The target is a cytochrome c domain-containing protein from Gammaproteobacteria, represented here by a sequence that may be one domain of it: MVSRLVIFYAVFISLITFNAHADSHHPQEFLQSISGTKNEGEQVYAHFCVNCHATKPLIPVGAPRIGDEEDWKIRLKQGMDVLFKHTDEGLNAMPPRGGCFECTDKQLILAIKFMLPHATQEKPTK

The site is a largely helical surface with adjoining loops, where a hydrophobic patch lies among lysines and acidic residues. The binder is an antibody Fv of 226 residues, with the starting sequence: VH: QVQLVQSGAEVKKPGASVKVSCKAFGYTFTKYDIHWVRQAPGQGLEWVGWIDPSDGDTNYAQKFQGRVTMTRDTSISTAYMELSRLRSDDTAVYYCARELDVFYGFAIWGQGTMVTVSS VL: DIQMTQSPSSVSASVGDRVTIACRASESIRDLLNWYQQRPGKAPQLLIYAADDLESGVPSRFSGSGSGTDFTLTINSLQPEDFATYYCQQAFGYPYTFGGGTKLEIK

This is the structural model for those sequences.
Amino acid sequence: MVSRLVIFYAVFISLITFNAHADSHHPQEFLQSISGTKNEGEQVYAHFCVNCHATKPLIPVGAPRIGDEEDWKIRLKQGMDVLFKHTDEGLNAMPPRGGCFECTDKQLILAIKFMLPHATQEKPTK
Amino acid sequence: QVQLVQSGAEVKKPGASVKVSCKAFGYTFTKYDIHWVRQAPGQGLEWVGWIDPSDGDTNYAQKFQGRVTMTRDTSISTAYMELSRLRSDDTAVYYCARELDVFYGFAIWGQGTMVTVSS
Amino acid sequence: DIQMTQSPSSVSASVGDRVTIACRASESIRDLLNWYQQRPGKAPQLLIYAADDLESGVPSRFSGSGSGTDFTLTINSLQPEDFATYYCQQAFGYPYTFGGGTKLEIK
């Protein structure tokens, strides 16, 4: 259990610890490049969340799967503040912030919204 | 089109109960929570709670815990809110409402049901 | 519980004026802030959701801004039909809570 997520954590931690020198341009440049786009939440999901939260996850730790009504039902009943707190601090096998420490709080909430079963539209543009 | 239609006004005495209905039209009733919000005369809005029509689960504001019961009948797309042990400060218009999407605001409101509690 | 504070509690303005209404949360609610208009004897109607997104059918003279704890509703070029009470509401945590309202009156 811990070893599978530790490998995922190690990859994210290594990228974060290298960000001050080699890899800082990739996460921060990526996140700046997607800011304000219609699919911002989807792109955060695809880069930081998908390995655990996909319908057929690479890391099968029992995380709620994208769009799955049964997996998300209990979690939605708690409110966004609880969902965000668990994302921010980590919960069980989920790392703090999904390993994306450069993500803004808004970007994390957009990724959460993208994974919800009824969220077929991202925040509409004017 | 999409709408919520509530039962008519009620006059009750202190200590009684009231049950307000909210019938949904124009959308799949079980896909969205039904929220209840009340407004005392000349006052602001107060959230009472929600019911998930798909399974009957509820979430009540602490102020109403123990006095409110929310139910639904999916065969007629109707939600209910029952408030017991009424007192005069429960006099309010009670609204049912549905969010645009989860956490995105109440886009659909019932017309409101006035509940008057007087001795 | 997250407390929502609106100011001012009432405002008098003329047709054509620009009106600004403030809403402050007792803790960060990110951008999960909604605005409603309520005319006398009517149910509230959603104007803006997620701090700055206009609901369908809402005139473009309405706009919202802010994030975190401080939010603003702006009405540019006030029209006669805009005289109503306005409420902010947070959807970040349960219980959902509303501001105390701002009554917009004709001068």

All structures and outcomes described here are computed, and none rests on a measured affinity. Numbering runs sequentially along each chain and follows no antibody scheme. Binder residues are marked heavy or light, and all others belong to the target. Each variant is built on the best design so far, the incumbent, and compared with it.

In the starting model, heavy F103 in CDR-H3 lies against G79, M80 and K113, while light F92 in CDR-L3 forms backbone hydrogen bonds with M80 and D81. On one flank, heavy D52, D55 and D57 in CDR-H2 form salt bridges with target K77. On the other, CDR-L1 meets M80, F84, D105 and I109.

With light G93K, predicted binding is improved. The glycine in CDR-L3 only grazes target D81, whereas the lysine rests against it. A positive side chain plausibly suits this acidic neighbour, although no salt bridge between them is modelled. Elsewhere, heavy F103 gains contact with L116 and light D31 pairs with K113, so part of the benefit may be indirect. This variant becomes the incumbent.

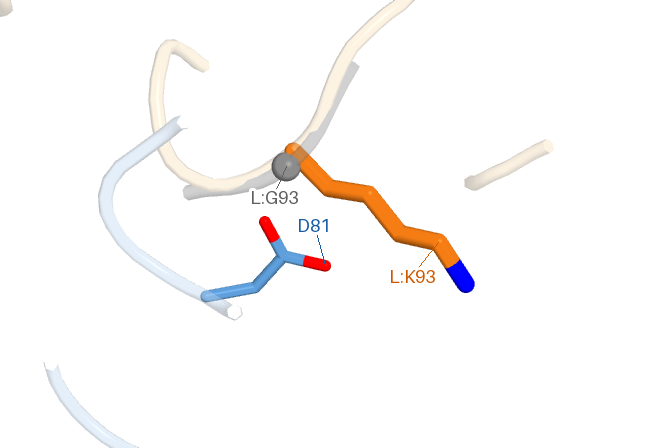
Light G93K beside target D81, with the old residue in gray, the new one in orange and the target in blue. Here and below, any dashes link polar atoms that lie close in one sampled model; the text goes by what most predictions agree on, which may be fewer bonds.

Heavy D52Y/D55Y leaves predicted binding essentially unchanged. Both CDR-H2 aspartates form salt bridges with K77, and heavy D55 also pairs with K73. The tyrosines give these up and the pose shifts: heavy Y52 hydrogen-bonds to E69 and touches H118, while heavy Y55 lies against E69 and K73. Nearby, heavy K31 loses its salt bridge to E69 and heavy N59 gains a hydrogen bond to the K77 backbone. New packing and hydrogen bonds appear to offset the lost charge pairs, and the incumbent stays.

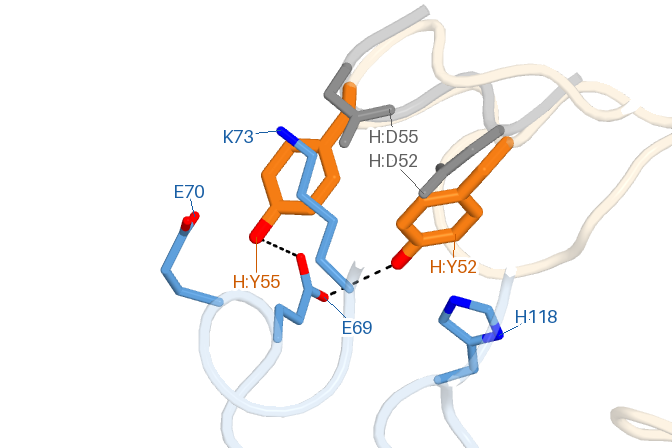
Heavy D52Y/D55Y near target E69, E70, K73 and H118, with the old binder laid onto the new pose.

The predicted effect of heavy F103Y is negative. The phenylalanine in CDR-H3 occupies a nonpolar hollow formed by L76, G79, M80, L83 and L116. Tyrosine adds hydrogen bonds to the backbone of L76 and M80 but no longer packs against L83 or L116. Burying a hydroxyl carries a cost in desolvation and space, which the new bonds probably fail to repay. The phenylalanine is retained.

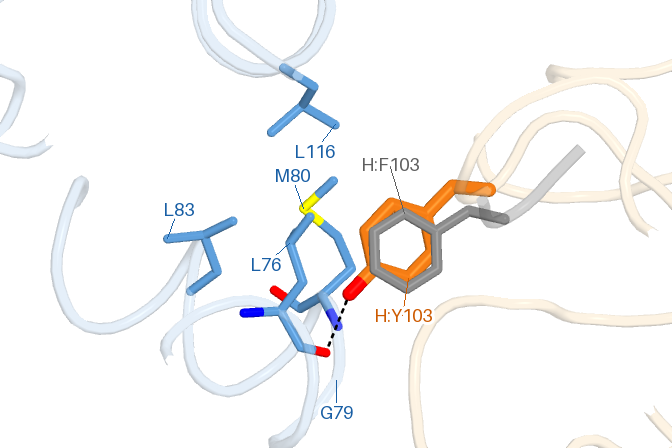
Heavy F103Y among target L76, G79, M80, L83 and L116.

Computed binding goes up sharply with light R30I. The arginine in CDR-L1 lies across F84 and I109 and forms a salt bridge with D105; isoleucine packs against all three without the charge pair. A compact, branched hydrocarbon seems to match the F84 and I109 surface better than a long, flexible cation. The neighbouring contacts also rearrange, as light D31 leaves K113 for K106 and light D52 forms a salt bridge with K106. The swap is carried forward alongside light G93K.

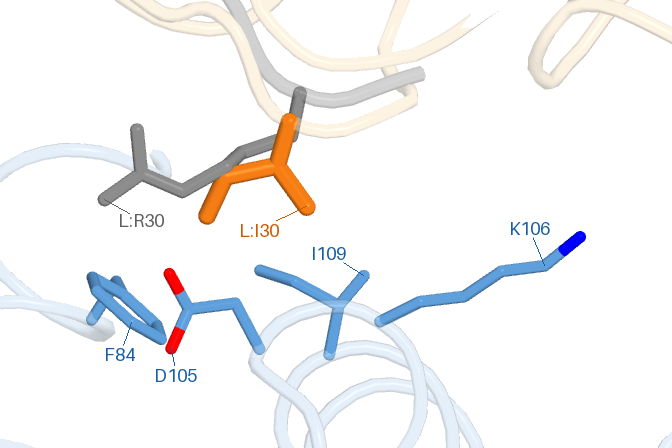
Light R30I with target F84, D105, K106 and I109.

Light A91V/Y94L, a pair of swaps in CDR-L3, is predicted to be tolerated, without clear gain. Light position 91 only brushes M80 as either alanine or valine. Light Y94 rests on Q78 and G79, whereas the leucine makes only glancing contact with these and K77. Gains elsewhere may compensate, including a hydrogen bond from heavy D101 to H118 and packing of light F92 against F84. The variant is set aside.

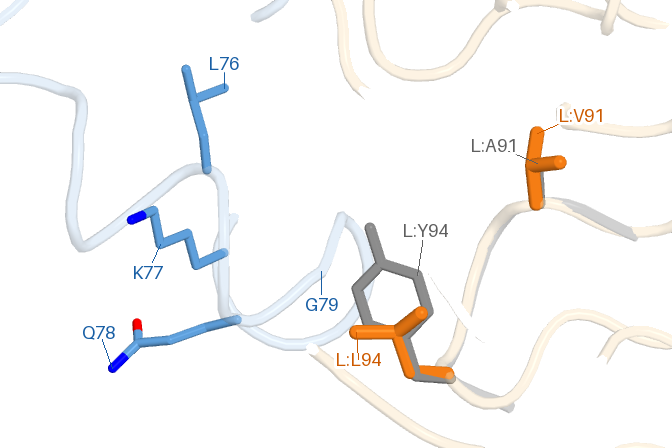
Light A91V/Y94L near target L76, K77, Q78 and G79.

For light D31Q/E55D, computed binding holds about level. In CDR-L1, the glutamine keeps the aspartate's contact with K106, adds a hydrogen bond to its backbone and reaches I109. In CDR-L2, light D55 forms a salt bridge with K126, where the glutamate has no stable partner. These added contacts bring no evident advantage, perhaps because polar groups must give up water to make them. Neither swap is kept.

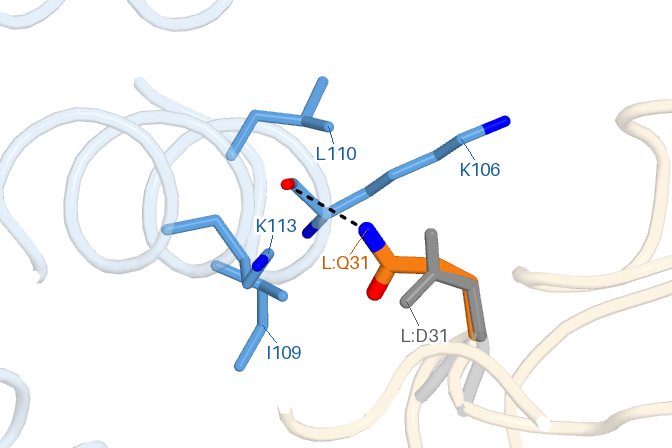
Light D31Q with target K106, I109, L110 and K113.

Heavy D33Y/light A91V is predicted to be advantageous. The aspartate in CDR-H1 has no persistent target contact, and the tyrosine just reaches L76 and K77. Light position 91 remains at the margin of M80, while heavy D52 gains a salt bridge with K73. Such small changes do not clearly explain the result. Light A91V gives no gain when paired with light Y94L, but neither of the present swaps is tested alone, so the credit belongs to the pair. Both enter the incumbent.

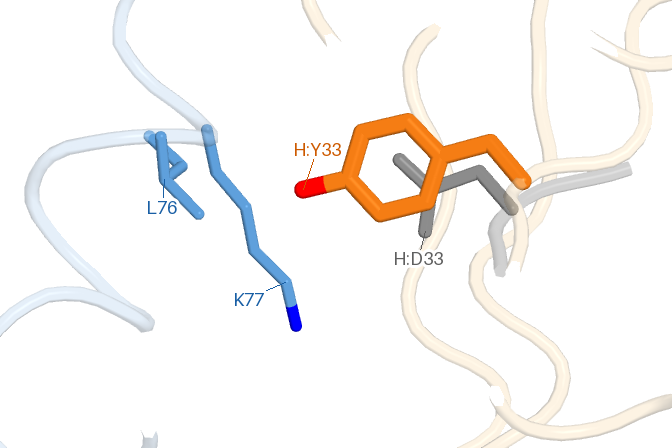
Heavy D33Y beside target L76 and K77.

Predicted binding is about the same with heavy S54D/light L32N. In CDR-H2, the serine's hydrogen bond to K73 becomes a salt bridge. In CDR-L1, the leucine's packing against M80 and I109 dwindles to marginal contact with the polar asparagine. A gain in charge pairing may cancel a loss of hydrophobic contact, or both swaps may matter little. The incumbent is unchanged.

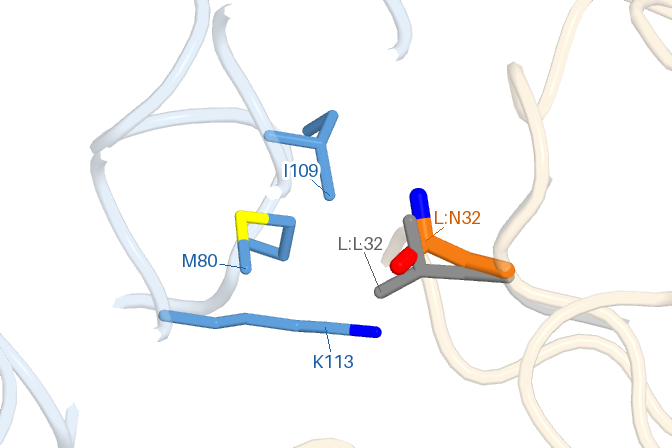
Light L32N with target M80, I109 and K113.

Heavy Y104K/light F92P has a strongly negative predicted effect. Heavy Y104 in CDR-H3 lies against K113 and P124, whereas the lysine finds no lasting contact. Light F92 both packs against and forms backbone hydrogen bonds with M80 and D81, but proline keeps these interactions only with D81. Proline removes an aromatic ring and constrains the backbone, which could disturb the fit of CDR-L3, and a lysine near target K113 could add repulsion. This variant cannot separate the two effects, and it is dropped.

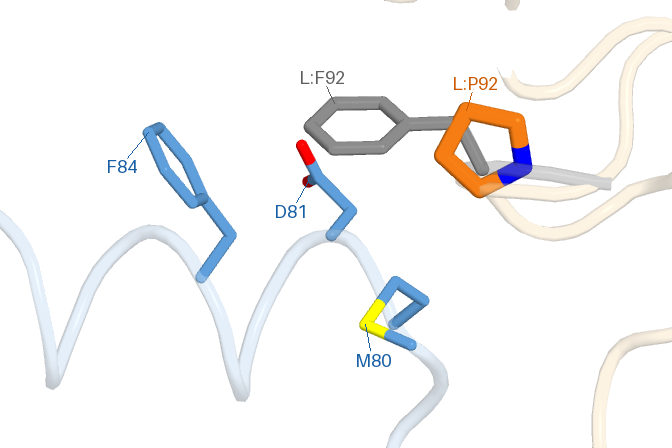
Light F92P with target M80, D81 and F84.

Heavy Y32Q is predicted to be roughly neutral. Tyrosine and glutamine at this CDR-H1 position both rest against A119, which suggests that this small loop residue needs no aromatic partner. The incumbent keeps its tyrosine.

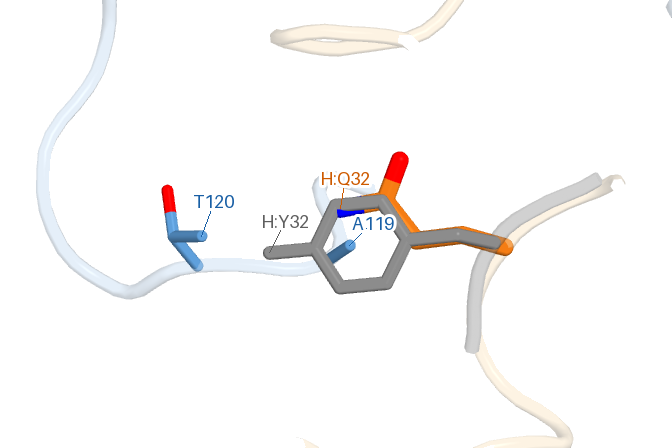
Heavy Y32Q near target A119 and T120.

With heavy Y33Q/F103V, computed binding goes down. The glutamine retains only the faint K77 contact of the tyrosine it replaces. The valine loses the phenylalanine's contacts with L76, G79, M80, L83 and L116 and lies against K113 instead. The pose shifts, bringing heavy V102 onto M80 and loosening CDR-H2 packing against K73 and K77. Valine is probably too short to fill the hollow, although the CDR-H1 swap may share responsibility. Neither is carried forward.

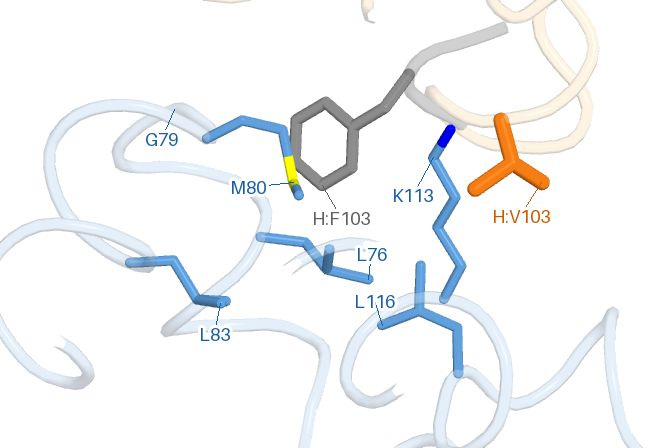
Heavy F103V with target L76, G79, M80, L83, K113 and L116.

Light K93R makes little difference to predicted binding. Arginine preserves the lysine's packing against D81 and adds a salt bridge to it. Either long, positive side chain seems to serve at this CDR-L3 position, with no evident reward for the direct charge pair, and the lysine stays.

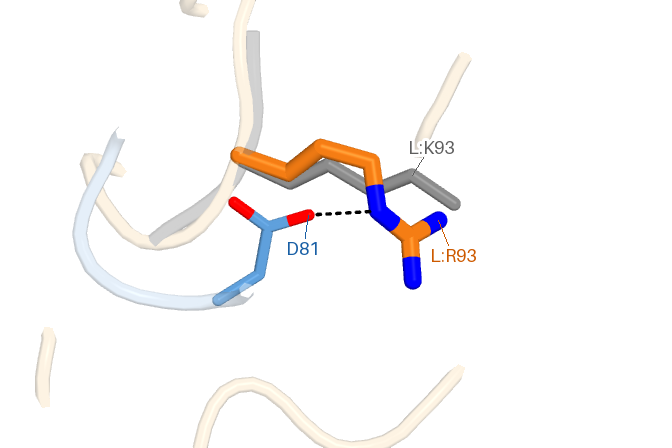
Light K93R beside target D81.

Heavy Y104T is predicted to be tolerated, though it does not displace the incumbent. The tyrosine's contacts with K113 and P124 disappear, while heavy V102 gains packing against L76 and L116, possibly in compensation. The ring therefore appears dispensable. This points toward the proline as the larger problem in heavy Y104K/light F92P, although threonine does not test the charge that lysine introduces.

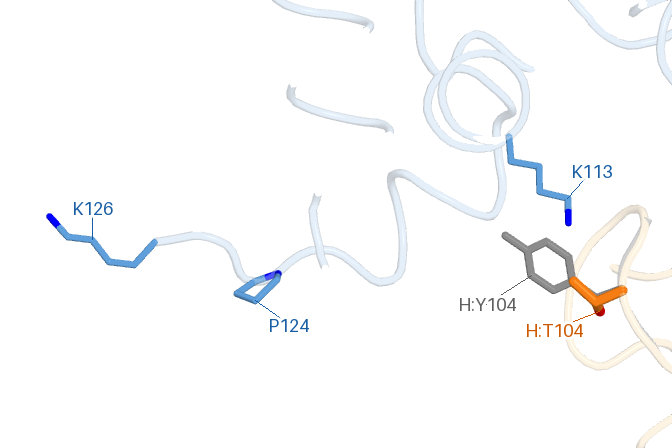
Heavy Y104T with target K113, P124 and K126.

Computed binding hardly moves with heavy K31Q. The lysine in CDR-H1 forms a salt bridge with E69, whereas the glutamine merely skims H118. That bridge probably contributes little, as is common for charge pairs exposed to water. The swap is not adopted.

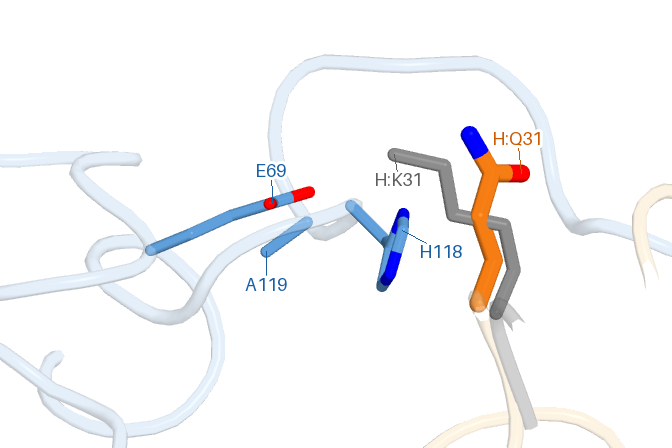
Heavy K31Q near target E69, H118 and A119.

The predicted effect of heavy D52Y/D101T is close to neutral. In CDR-H2, the aspartate's salt bridges to K73 and K77 give way to a tyrosine that packs against and hydrogen-bonds to E69, and heavy D55 also loses its bridge to K77. In CDR-H3, the threonine loses the aspartate's slight contacts with P117, H118 and A119. As in heavy D52Y/D55Y, CDR-H2 seems able to trade one set of polar partners for another. The incumbent stands.

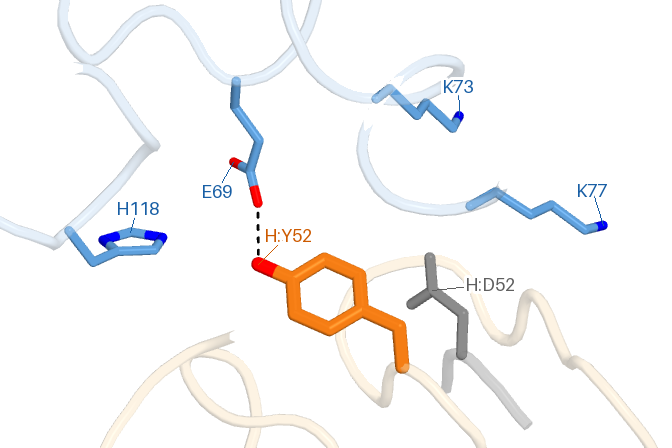
Heavy D52Y with target E69, K73, K77 and H118.

The best design overall combines heavy D33Y with light R30I/A91V/G93K. Its predicted binding is greatly improved over the start, and its interface is modelled with confidence. Its sequence is: VH: QVQLVQSGAEVKKPGASVKVSCKAFGYTFTKYYIHWVRQAPGQGLEWVGWIDPSDGDTNYAQKFQGRVTMTRDTSISTAYMELSRLRSDDTAVYYCARELDVFYGFAIWGQGTMVTVSS VL: DIQMTQSPSSVSASVGDRVTIACRASESIIDLLNWYQQRPGKAPQLLIYAADDLESGVPSRFSGSGSGTDFTLTINSLQPEDFATYYCQQVFKYPYTFGGGTKLEIK

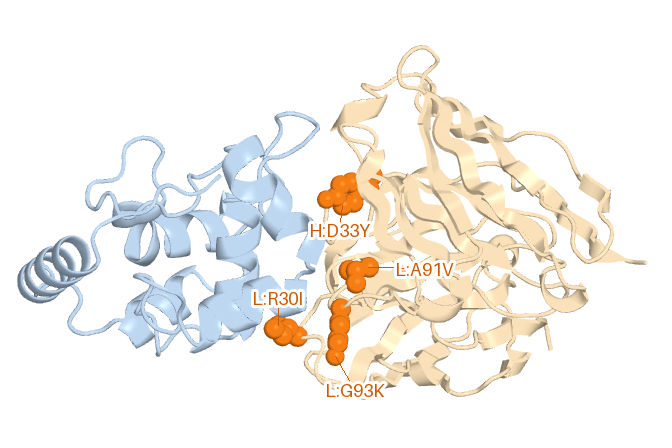
The final complex, with the target in pale blue, the binder in pale orange and the side chains that differ from the start as orange spheres.

Against this target, the predictions favor a close fit to the hydrophobic surface around M80. Heavy position 103 does best with phenylalanine reaching L76, L83 and L116, and light position 30 prefers isoleucine to arginine against F84 and I109. Light F92 is best retained, with its backbone bonds to M80 and D81, followed by lysine or arginine at light position 93 to meet D81. Heavy Y33 and light V91 are favored as a pair. The acidic CDR-H2 complements K73 and K77, but it also accepts tyrosines, and heavy positions 31, 32 and 104 each tolerate a neutral polar replacement.

The predictions argue against adding a hydroxyl at heavy position 103. Less directly, because the evidence comes from paired swaps, they argue against shrinking that side chain or placing proline at light position 92. They also offer little reason to pursue extra salt bridges for their own sake, since these often come and go with little change in computed binding.